Mutating a minibinder against FMN reductase

The target is FMN reductase (NADPH) from Bacillaceae.

Target sequence: MKDIVIISASSSPNSRLNGILQFVKEKWTNEGIKVCQVNIGDLPTEALIKSDFSNEEIKEALNKIENSIGVVIAGPVYKASYSGLLKIFLDLIPQNGLKNKVVLPVFIGGTIAHLLSLDYALKPVLSVLGGNHFVTGVYAIDDWVIRDYQNYFSLSNELTERLNKAAEELSEELIWLAVRP

Starting binder: DLEMLRRITGLNDKQMVNFNYFLKAMQELGFTEKEMRQGIKDFLEEAAGIPNIDEAKAREILKAWRRAQ

This is the structural model for those sequences.
């Protein structure tokens, strides 16, 4: 059973975003929820840039979205908005590709000042893709995610609380949708 | 009370609209009062070019914003 796909626009395996994503993945896995992940940066660069819908890795990534009920859209905030890497991948999602999905947006940036990018940059694009069921998004800053030792992260208590709430909201919506005829 | 908020921040009408949406978004996302005061400082510095907002000023701005709601 594929419950949740995480779409990550992280450009580095050691990014602070991965600390956030590890936290929610562990939470959902401990609840028996099946999670898979698409790391956009691992997809073939030429296929991404040239919109090569025939590429097998692109097809597999899109199939993970199609076969999941929950979709996490995660990335860094660059230049007051979501990253260009994320937008390149979003351009490959077919019309209505987010229809009937529960979407959790997750951003991380250097400052709180660009918080509105969740509502006014990302969500309009997701809505065009048919995404009309959003749980409360999460916006984090780098200072709330501390690297301890290679690939280990400590999250602030306040961020952890917001992540727990967002993860619970998503998993509750999955249960609700799963019992529908 | 929007006029008082404009006076204490120095924001123009367009910036005031964005600032209002920004604080509403922080509230909806569940940020703490302390985090909202930090958000005020960050927004004013980064989006409006108004640096050096101290804690007392951030408290004043947050209170004025809440009264204007």
């Amino acid at each position: 059973m594929k419950d949740i796909v995480i779409i990550s626009a992280s450009s580095s395996p050691n990014s602070r975003l991965n600390g956030i994503l590890q936290f929610v993945k562990e939470k959902w896995t401990n609840e028996g929820i099946k999670v898979c992940q698409v790391n956009i940066g691992d997809l073939p660069t030429e296929a991404l840039i040239k919109s090569d819908f025939s590429n097998e890795e692109i097809k597999e990534a899109l199939n993970k979205i199609e076969n999941s009920i929950g979709v996490v859209i995660a990335g860094p905030v660059y230049k007051a908005s979501y990253s260009g890497l994320l937008k390149i991948f979003l351009d490959l999602i077919p019309q209505n590709g987010l229809k009937n999905k529960v979407v959790l947006p997750v951003f991380i940036g250097g400052t709180i000042a660009h918080l509105l990018s969740l509502d006014y940059a990302l969500k309009p694009v997701l809505s065009v893709l048919g995404g009309n069921h959003f749980v409360t998004g999460v916006y984090a800053i780098d200072d709330w995610v501390i690297r301890d030792y290679q690939n280990y992260f400590s999250l602030s208590n306040e961020l952890t609380e917001r992540l727990n709430k967002a993860a619970e909201e998503l998993s509750e919506e999955l249960i609700w949708l799963a019992v529908r005829p | 009370d929007l006029e008082m908020l404009r006076r204490i921040t120095g924001l123009n009408d367009k910036q005031m609209v964005n600032f209002n949406y920004f604080l509403k978004a922080m509230q909806e996302l569940g940020f703490t009062e302390k985090e909202m005061r930090q958000g005020i400082k960050d927004f004013l510095e980064e989006a409006a070019g108004i640096p050096n907002i101290d804690e007392a000023k951030a408290r004043e701005i947050l209170k004025a914003w809440r009264r204007a709601q």

All structures and binding effects described here are inferred by computation, not measured.

1. Problem: Binder Ala25 and Leu29 rest on target Leu115, Glu28 grazes target Thr136, and Glu35 forms a salt bridge with target Arg162. How does Ala25Leu + Glu28Val + Leu29Ala + Glu35Asp fare? Solution: It ranks far worse than the starting design, which remains the baseline until something outranks it. No reliable binding mode is predicted. The shorter aspartate may miss the arginine, but no mutation is isolated.

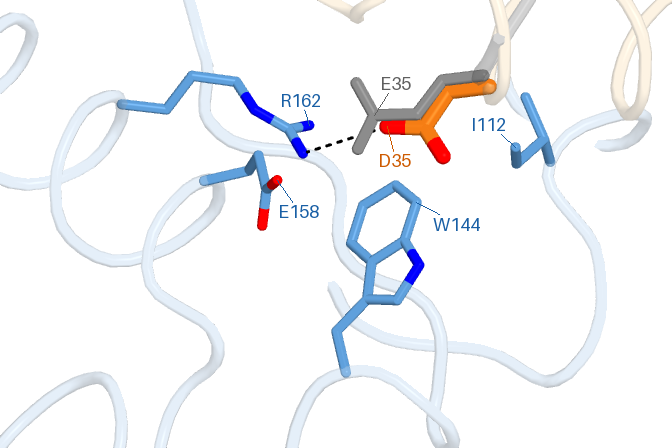
Glu35Asp beside target Ile112, Trp144, Glu158 and Arg162, with the old side chain gray, the new orange and target residues blue. In every panel, a dashed line is a polar contact in that particular model; the description keeps to bonds found in a majority of the models.

2. Problem: Binder Tyr21 touches target Leu116, Phe22 covers target Ile112, Ala113 and Leu115, and Phe43 skims that alanine. What follows from Tyr21Phe + Phe22Val + Glu35Lys + Phe43Met? Solution: A far worse ranking, with the binder's placement uncertain. Lost nonpolar packing and a positive charge facing target Arg162 are both plausible causes.

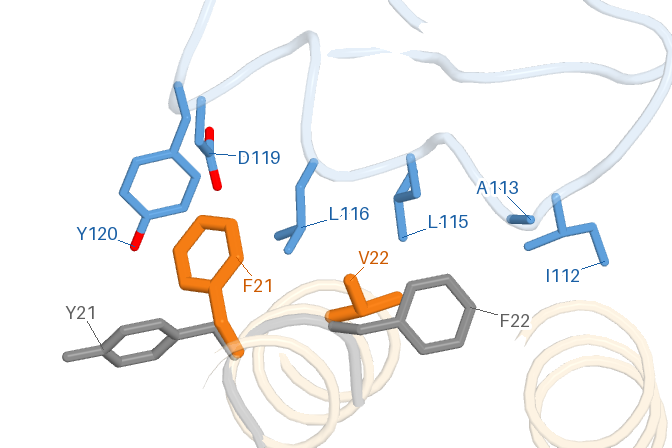
Phe22Val + Tyr21Phe, overlaid on the baseline pose, with target Ile112, Ala113, Leu115, Leu116, Asp119 and Tyr120.

3. Problem: Binder Leu29 contacts target Leu115 and Gly137, while Gly39, in helix 3, just reaches target Ile112. What does Glu28Gln + Leu29Phe + Glu35Leu + Gly39Asp do? Solution: The variant ranks far worse and cannot be placed confidently. Leucine cannot keep Glu35's salt bridge, and the larger residues at 29 and 39 may crowd the interface.

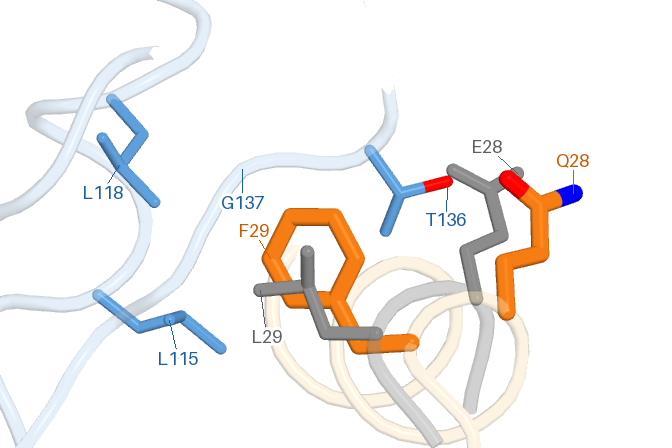
Leu29Phe + Glu28Gln, overlaid on the baseline pose, with target Leu115, Leu118, Thr136 and Gly137.

4. Problem: In binder helix 2, Phe22, Ala25, Met26 and Leu29 all meet target Leu115. Where does Phe22Trp + Ala25Glu + Met26Thr + Leu29Asp rank? Solution: Far worse, with no dependable complex. Putting two acids beside a leucine may make it costly to exclude water.

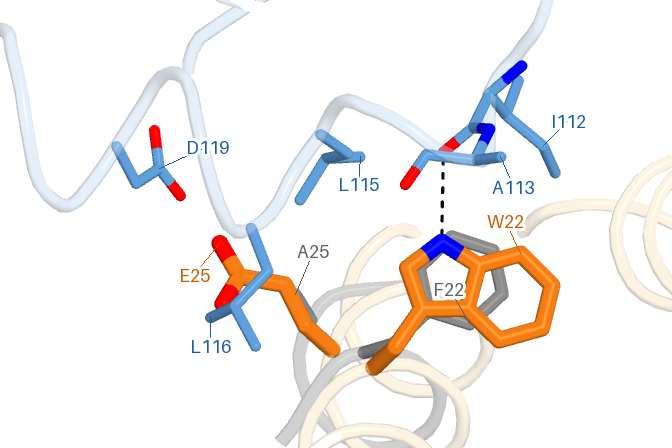
Phe22Trp + Ala25Glu with target Ile112, Ala113, Leu115, Leu116 and Asp119.

5. Problem: From a binder loop, Phe31 lies against target Leu115, Trp144 and Arg162. What happens with Phe31Ser? Solution: This mutation alone ranks far worse and leaves the binding mode unresolved. A small polar serine probably cannot fill the space the ring occupies.

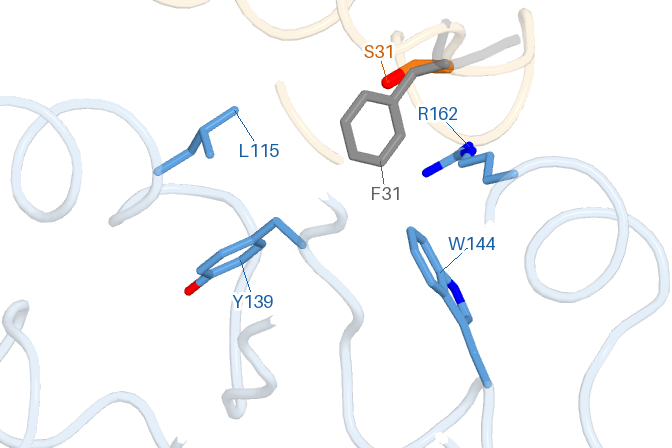
Phe31Ser with target Leu115, Tyr139, Trp144 and Arg162.

6. Problem: Binder Met26 sits against target Ile112 and Leu115, sharing the latter with Leu29 and Phe31. How does Met26Ile + Leu29Val + Phe31Tyr + Glu35Gln compare? Solution: It ranks far worse, without a trustworthy pose. Each replacement resembles the original, suggesting that exact shape or charge matters here.

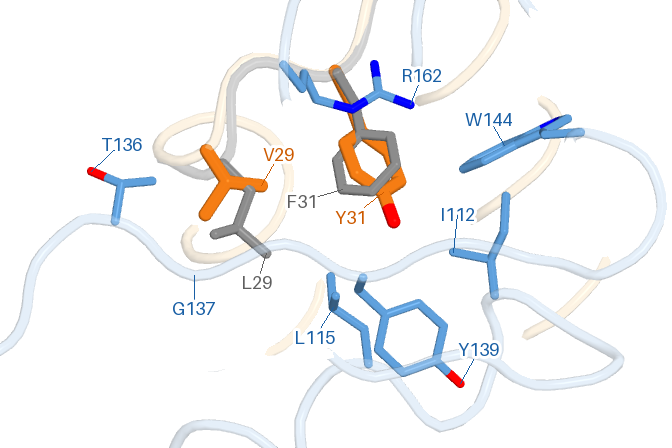
Phe31Tyr + Leu29Val, overlaid on the baseline pose, with target Ile112, Leu115, Thr136, Gly137, Tyr139, Trp144 and Arg162.

7. Problem: Binder Phe31 and Glu35 both engage target Trp144 and Arg162, whereas Ala47 and Asn52 have no lasting contacts. What about Phe31Leu + Glu35Gln + Ala47Pro + Asn52Asp? Solution: The design ranks worse. The binder sits differently, and none of the four new residues steadily touches the target. Losing both ring and charge may release an anchor, though proline could also disturb helix 3.

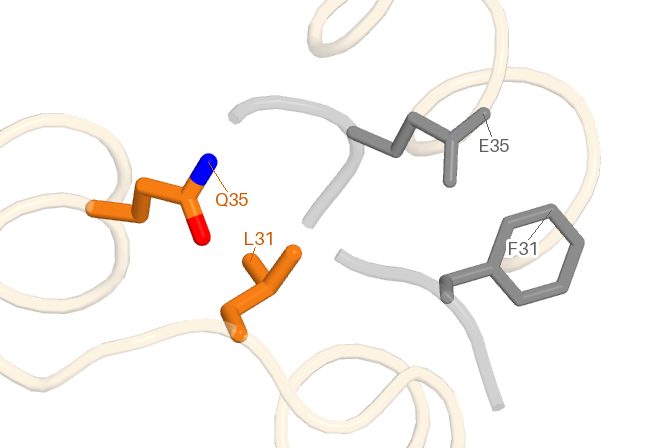
Glu35Gln + Phe31Leu, with the baseline binder overlaid on the new pose and no target residue near enough to draw.

8. Problem: Binder Ala47, in helix 3, makes no consistent target contact. What does Ala47Tyr do? Solution: It ranks better and becomes the baseline. Tyr47 lies against target Ala113 and His114 and hydrogen-bonds to the histidine. Binder Asp42 also gains a hydrogen bond to target Thr111, and Glu46 reaches target His114. The long, hydroxyl-tipped ring probably spans a gap, steadying the helix against this target loop.

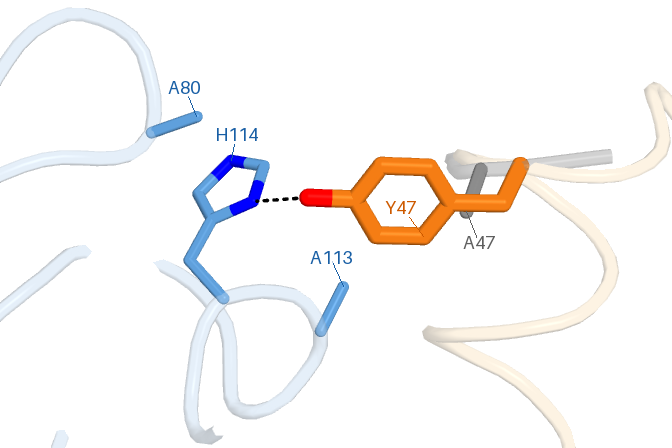
Ala47Tyr with target Ala80, Ala113 and His114.

9. Problem: Binder Leu29 touches target Leu115, Thr32 and Glu35 touch target Glu158, and Glu46 meets target Ala113 and His114. How does Leu29Ala + Thr32Met + Glu35Asp + Glu46Trp fare? Solution: The ranking is far worse and the placement unreliable. Two mutations recur from round 1, which casts suspicion on them without isolating either.

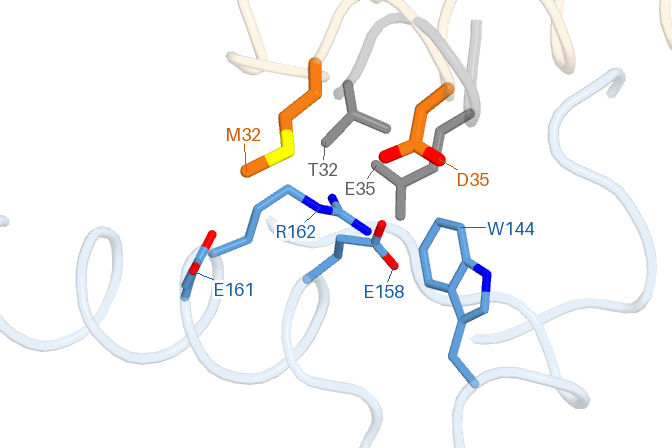
Glu35Asp + Thr32Met with target Trp144, Glu158, Glu161 and Arg162.

10. Problem: Binder Glu35 rests on target Trp144 and pairs with Arg162, but lies near the target's like-charged Glu158. What is the net effect of Glu35His? Solution: It ranks far worse. His35 still touches target Trp144 and Glu158, but the salt bridge disappears, and binder Ala25 loses target Leu115. The bridge appears to outweigh any repulsion between the acids.

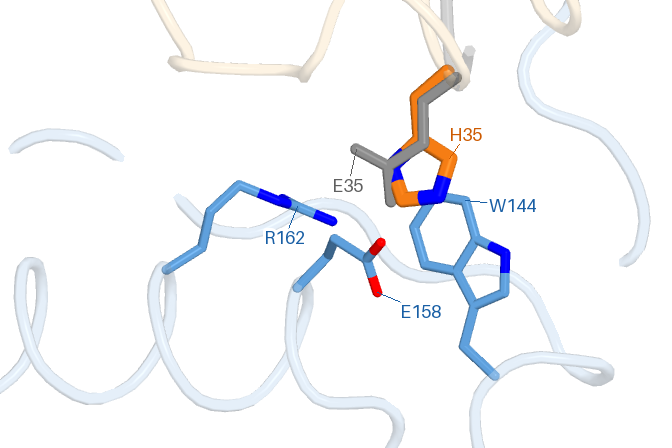
Glu35His with target Trp144, Glu158 and Arg162.

11. Problem: Binder Ala25 and Leu29 lean on target Leu115, while Asp1 and Asn20 lack steady contacts. Where does Asp1Ser + Asn20Asp + Ala25Lys + Leu29Gln rank? Solution: Better, so all four mutations join the baseline. Lys25 touches target Leu116 and forms a salt bridge with target Asp119, despite nearby target Lys123. Gln29 hydrogen-bonds to the target backbone at Gly137 and Tyr139. Binder Asn18 and Tyr21 gain hydrogen bonds to target Tyr120 and Asp119 respectively, while Phe31 loses target Leu115. The new polar pairings plausibly repay the lost packing, though the credit cannot be divided.

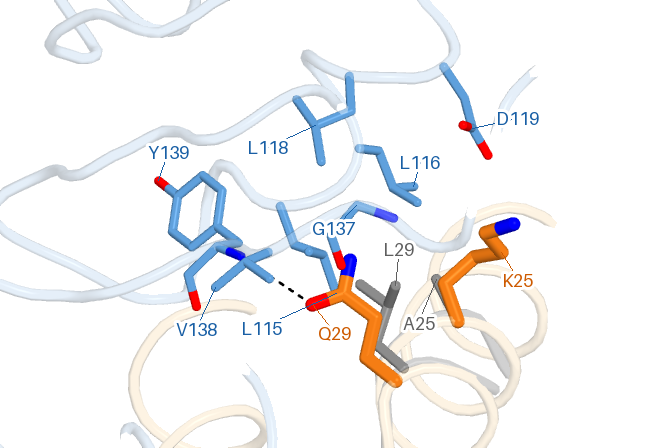
Leu29Gln + Ala25Lys with target Leu115, Leu116, Leu118, Asp119, Gly137, Val138 and Tyr139.

12. Problem: Binder Asp42 touches target Ala113 and hydrogen-bonds to target Thr111 and the Ile112 backbone. What follows from Asp42Phe? Solution: A far worse ranking, with no clear binding mode. The ring cannot replace those hydrogen bonds and may be too bulky for this loop.

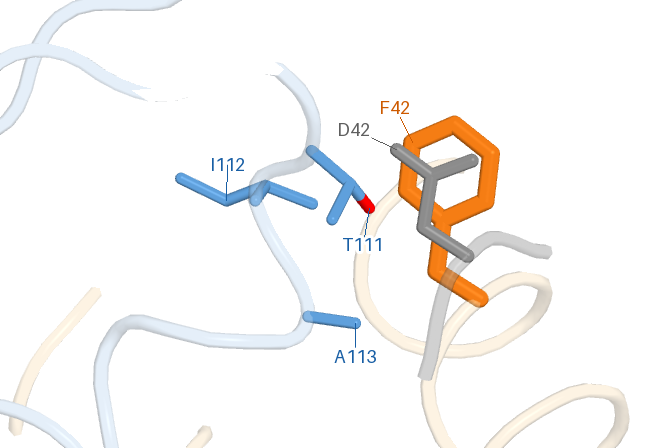
Asp42Phe with target Thr111, Ile112 and Ala113.

13. Problem: Binder Asn18 and Tyr21 hydrogen-bond to target Tyr120 and Asp119, Gly30 grazes target Arg162, and Glu45 has no stable partner. What about Asn18His + Tyr21His + Gly30Pro + Glu45Arg? Solution: This set ranks better and is carried forward. Both hydrogen bonds go; His21 rests on target Leu116, which His18 only brushes. Pro30 skims target Arg162 and Lys165, and Arg45 skims target Thr111. Binder Phe31 regains target Leu115, while Lys25 settles against target Asp119, away from Lys123. The mutated residues' own contacts hardly explain the gain, so it may be indirect.

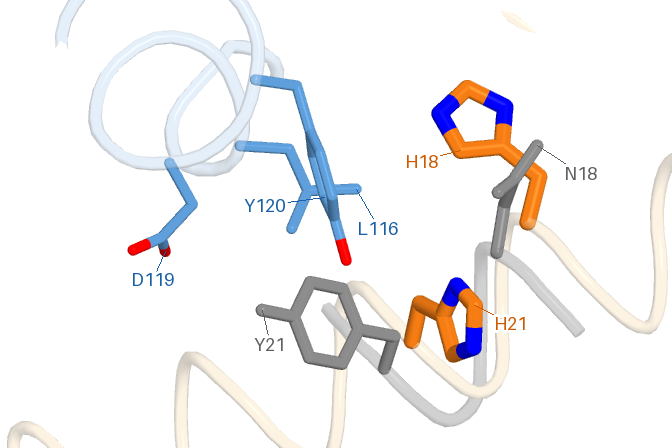
Tyr21His + Asn18His with target Leu116, Asp119 and Tyr120.

14. Problem: Binder Pro30, Gly39 and Arg45 touch the target lightly, while Tyr47 hydrogen-bonds to target His114. How does Pro30Asp + Gly39Ala + Arg45Glu + Tyr47Leu compare? Solution: It ranks far worse and yields no convincing complex. Round 8 makes the lost tyrosine a likely contributor, though the other mutations may matter too.

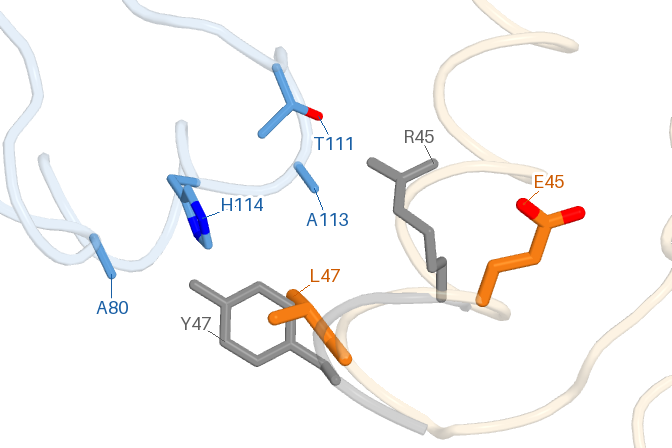
Tyr47Leu + Arg45Glu with target Ala80, Thr111, Ala113 and His114.

15. Problem: Binder Lys25 lies along target Leu116 and pairs with target Asp119. What does Lys25His do? Solution: The variant ranks far worse. His25 touches target Leu115, Leu116 and Asp119, but a hydrogen bond replaces the salt bridge, and binder Phe31 loses target Leu115. A mostly neutral ring probably suits the aspartate less than a flexible, positive side chain.

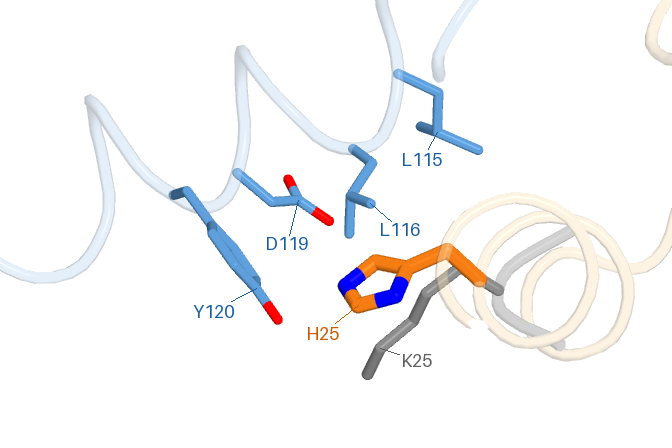
Lys25His with target Leu115, Leu116, Asp119 and Tyr120.

16. Problem: Binder Phe22 and Phe31 share target Leu115, while Asp42 and Glu46 line the target loop from Thr111 to His114. Where does Phe22Tyr + Phe31Leu + Asp42Asn + Glu46Asp rank? Solution: Far worse, with the pose undetermined. Modest changes in polarity, shape and reach may add up across these contacts.

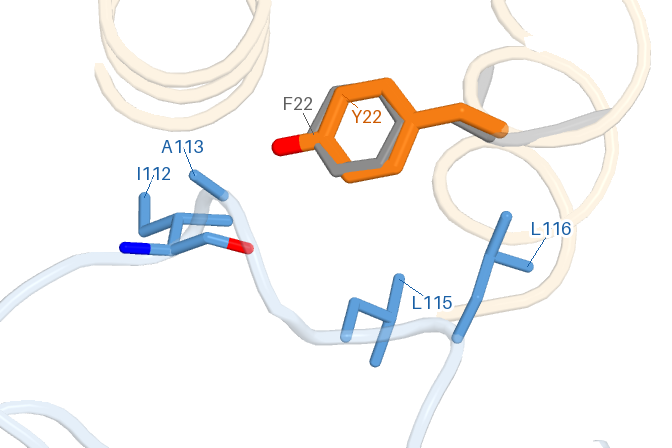
Phe22Tyr, overlaid on the baseline pose, with target Ile112, Ala113, Leu115 and Leu116.

The best design is the baseline from round 13, which ranks far better than the start and has a confidently predicted interface. It carries Asp1Ser + Asn18His + Asn20Asp + Tyr21His + Ala25Lys + Leu29Gln + Gly30Pro + Glu45Arg + Ala47Tyr.

Final binder: SLEMLRRITGLNDKQMVHFDHFLKKMQEQPFTEKEMRQGIKDFLREYAGIPNIDEAKAREILKAWRRAQ

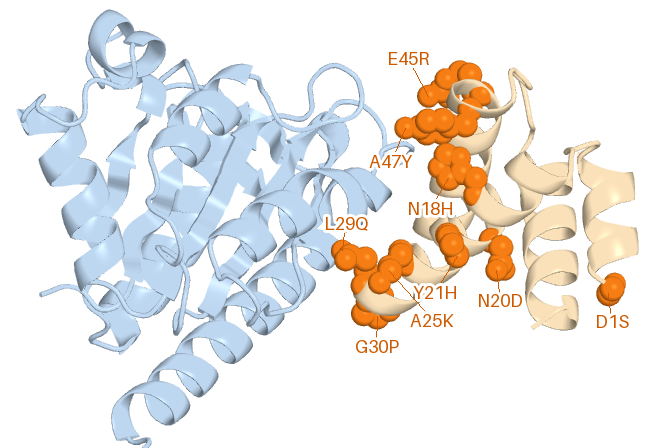
The final complex, with the target pale blue, the binder pale orange and side chains that differ from the start as orange spheres.

The predictions favor a nonpolar center, with binder Phe22 and Met26 over target Ile112 and Leu115, and Phe31 against target Leu115, Trp144 and Arg162. Around it they favor matched polar partners: glutamate at binder position 35 for target Arg162, lysine at 25 for target Asp119, aspartate at 42 for target Thr111 and the Ile112 backbone, and tyrosine at 47 for target His114. Glutamine at 29 suits the backbone of target Gly137, although it is never tested alone.

They disfavor shrinking binder Phe31 to serine, trading either salt bridge for histidine, and putting a bulky nonpolar ring at 42. Even conservative replacements rank worse when several central contacts change together.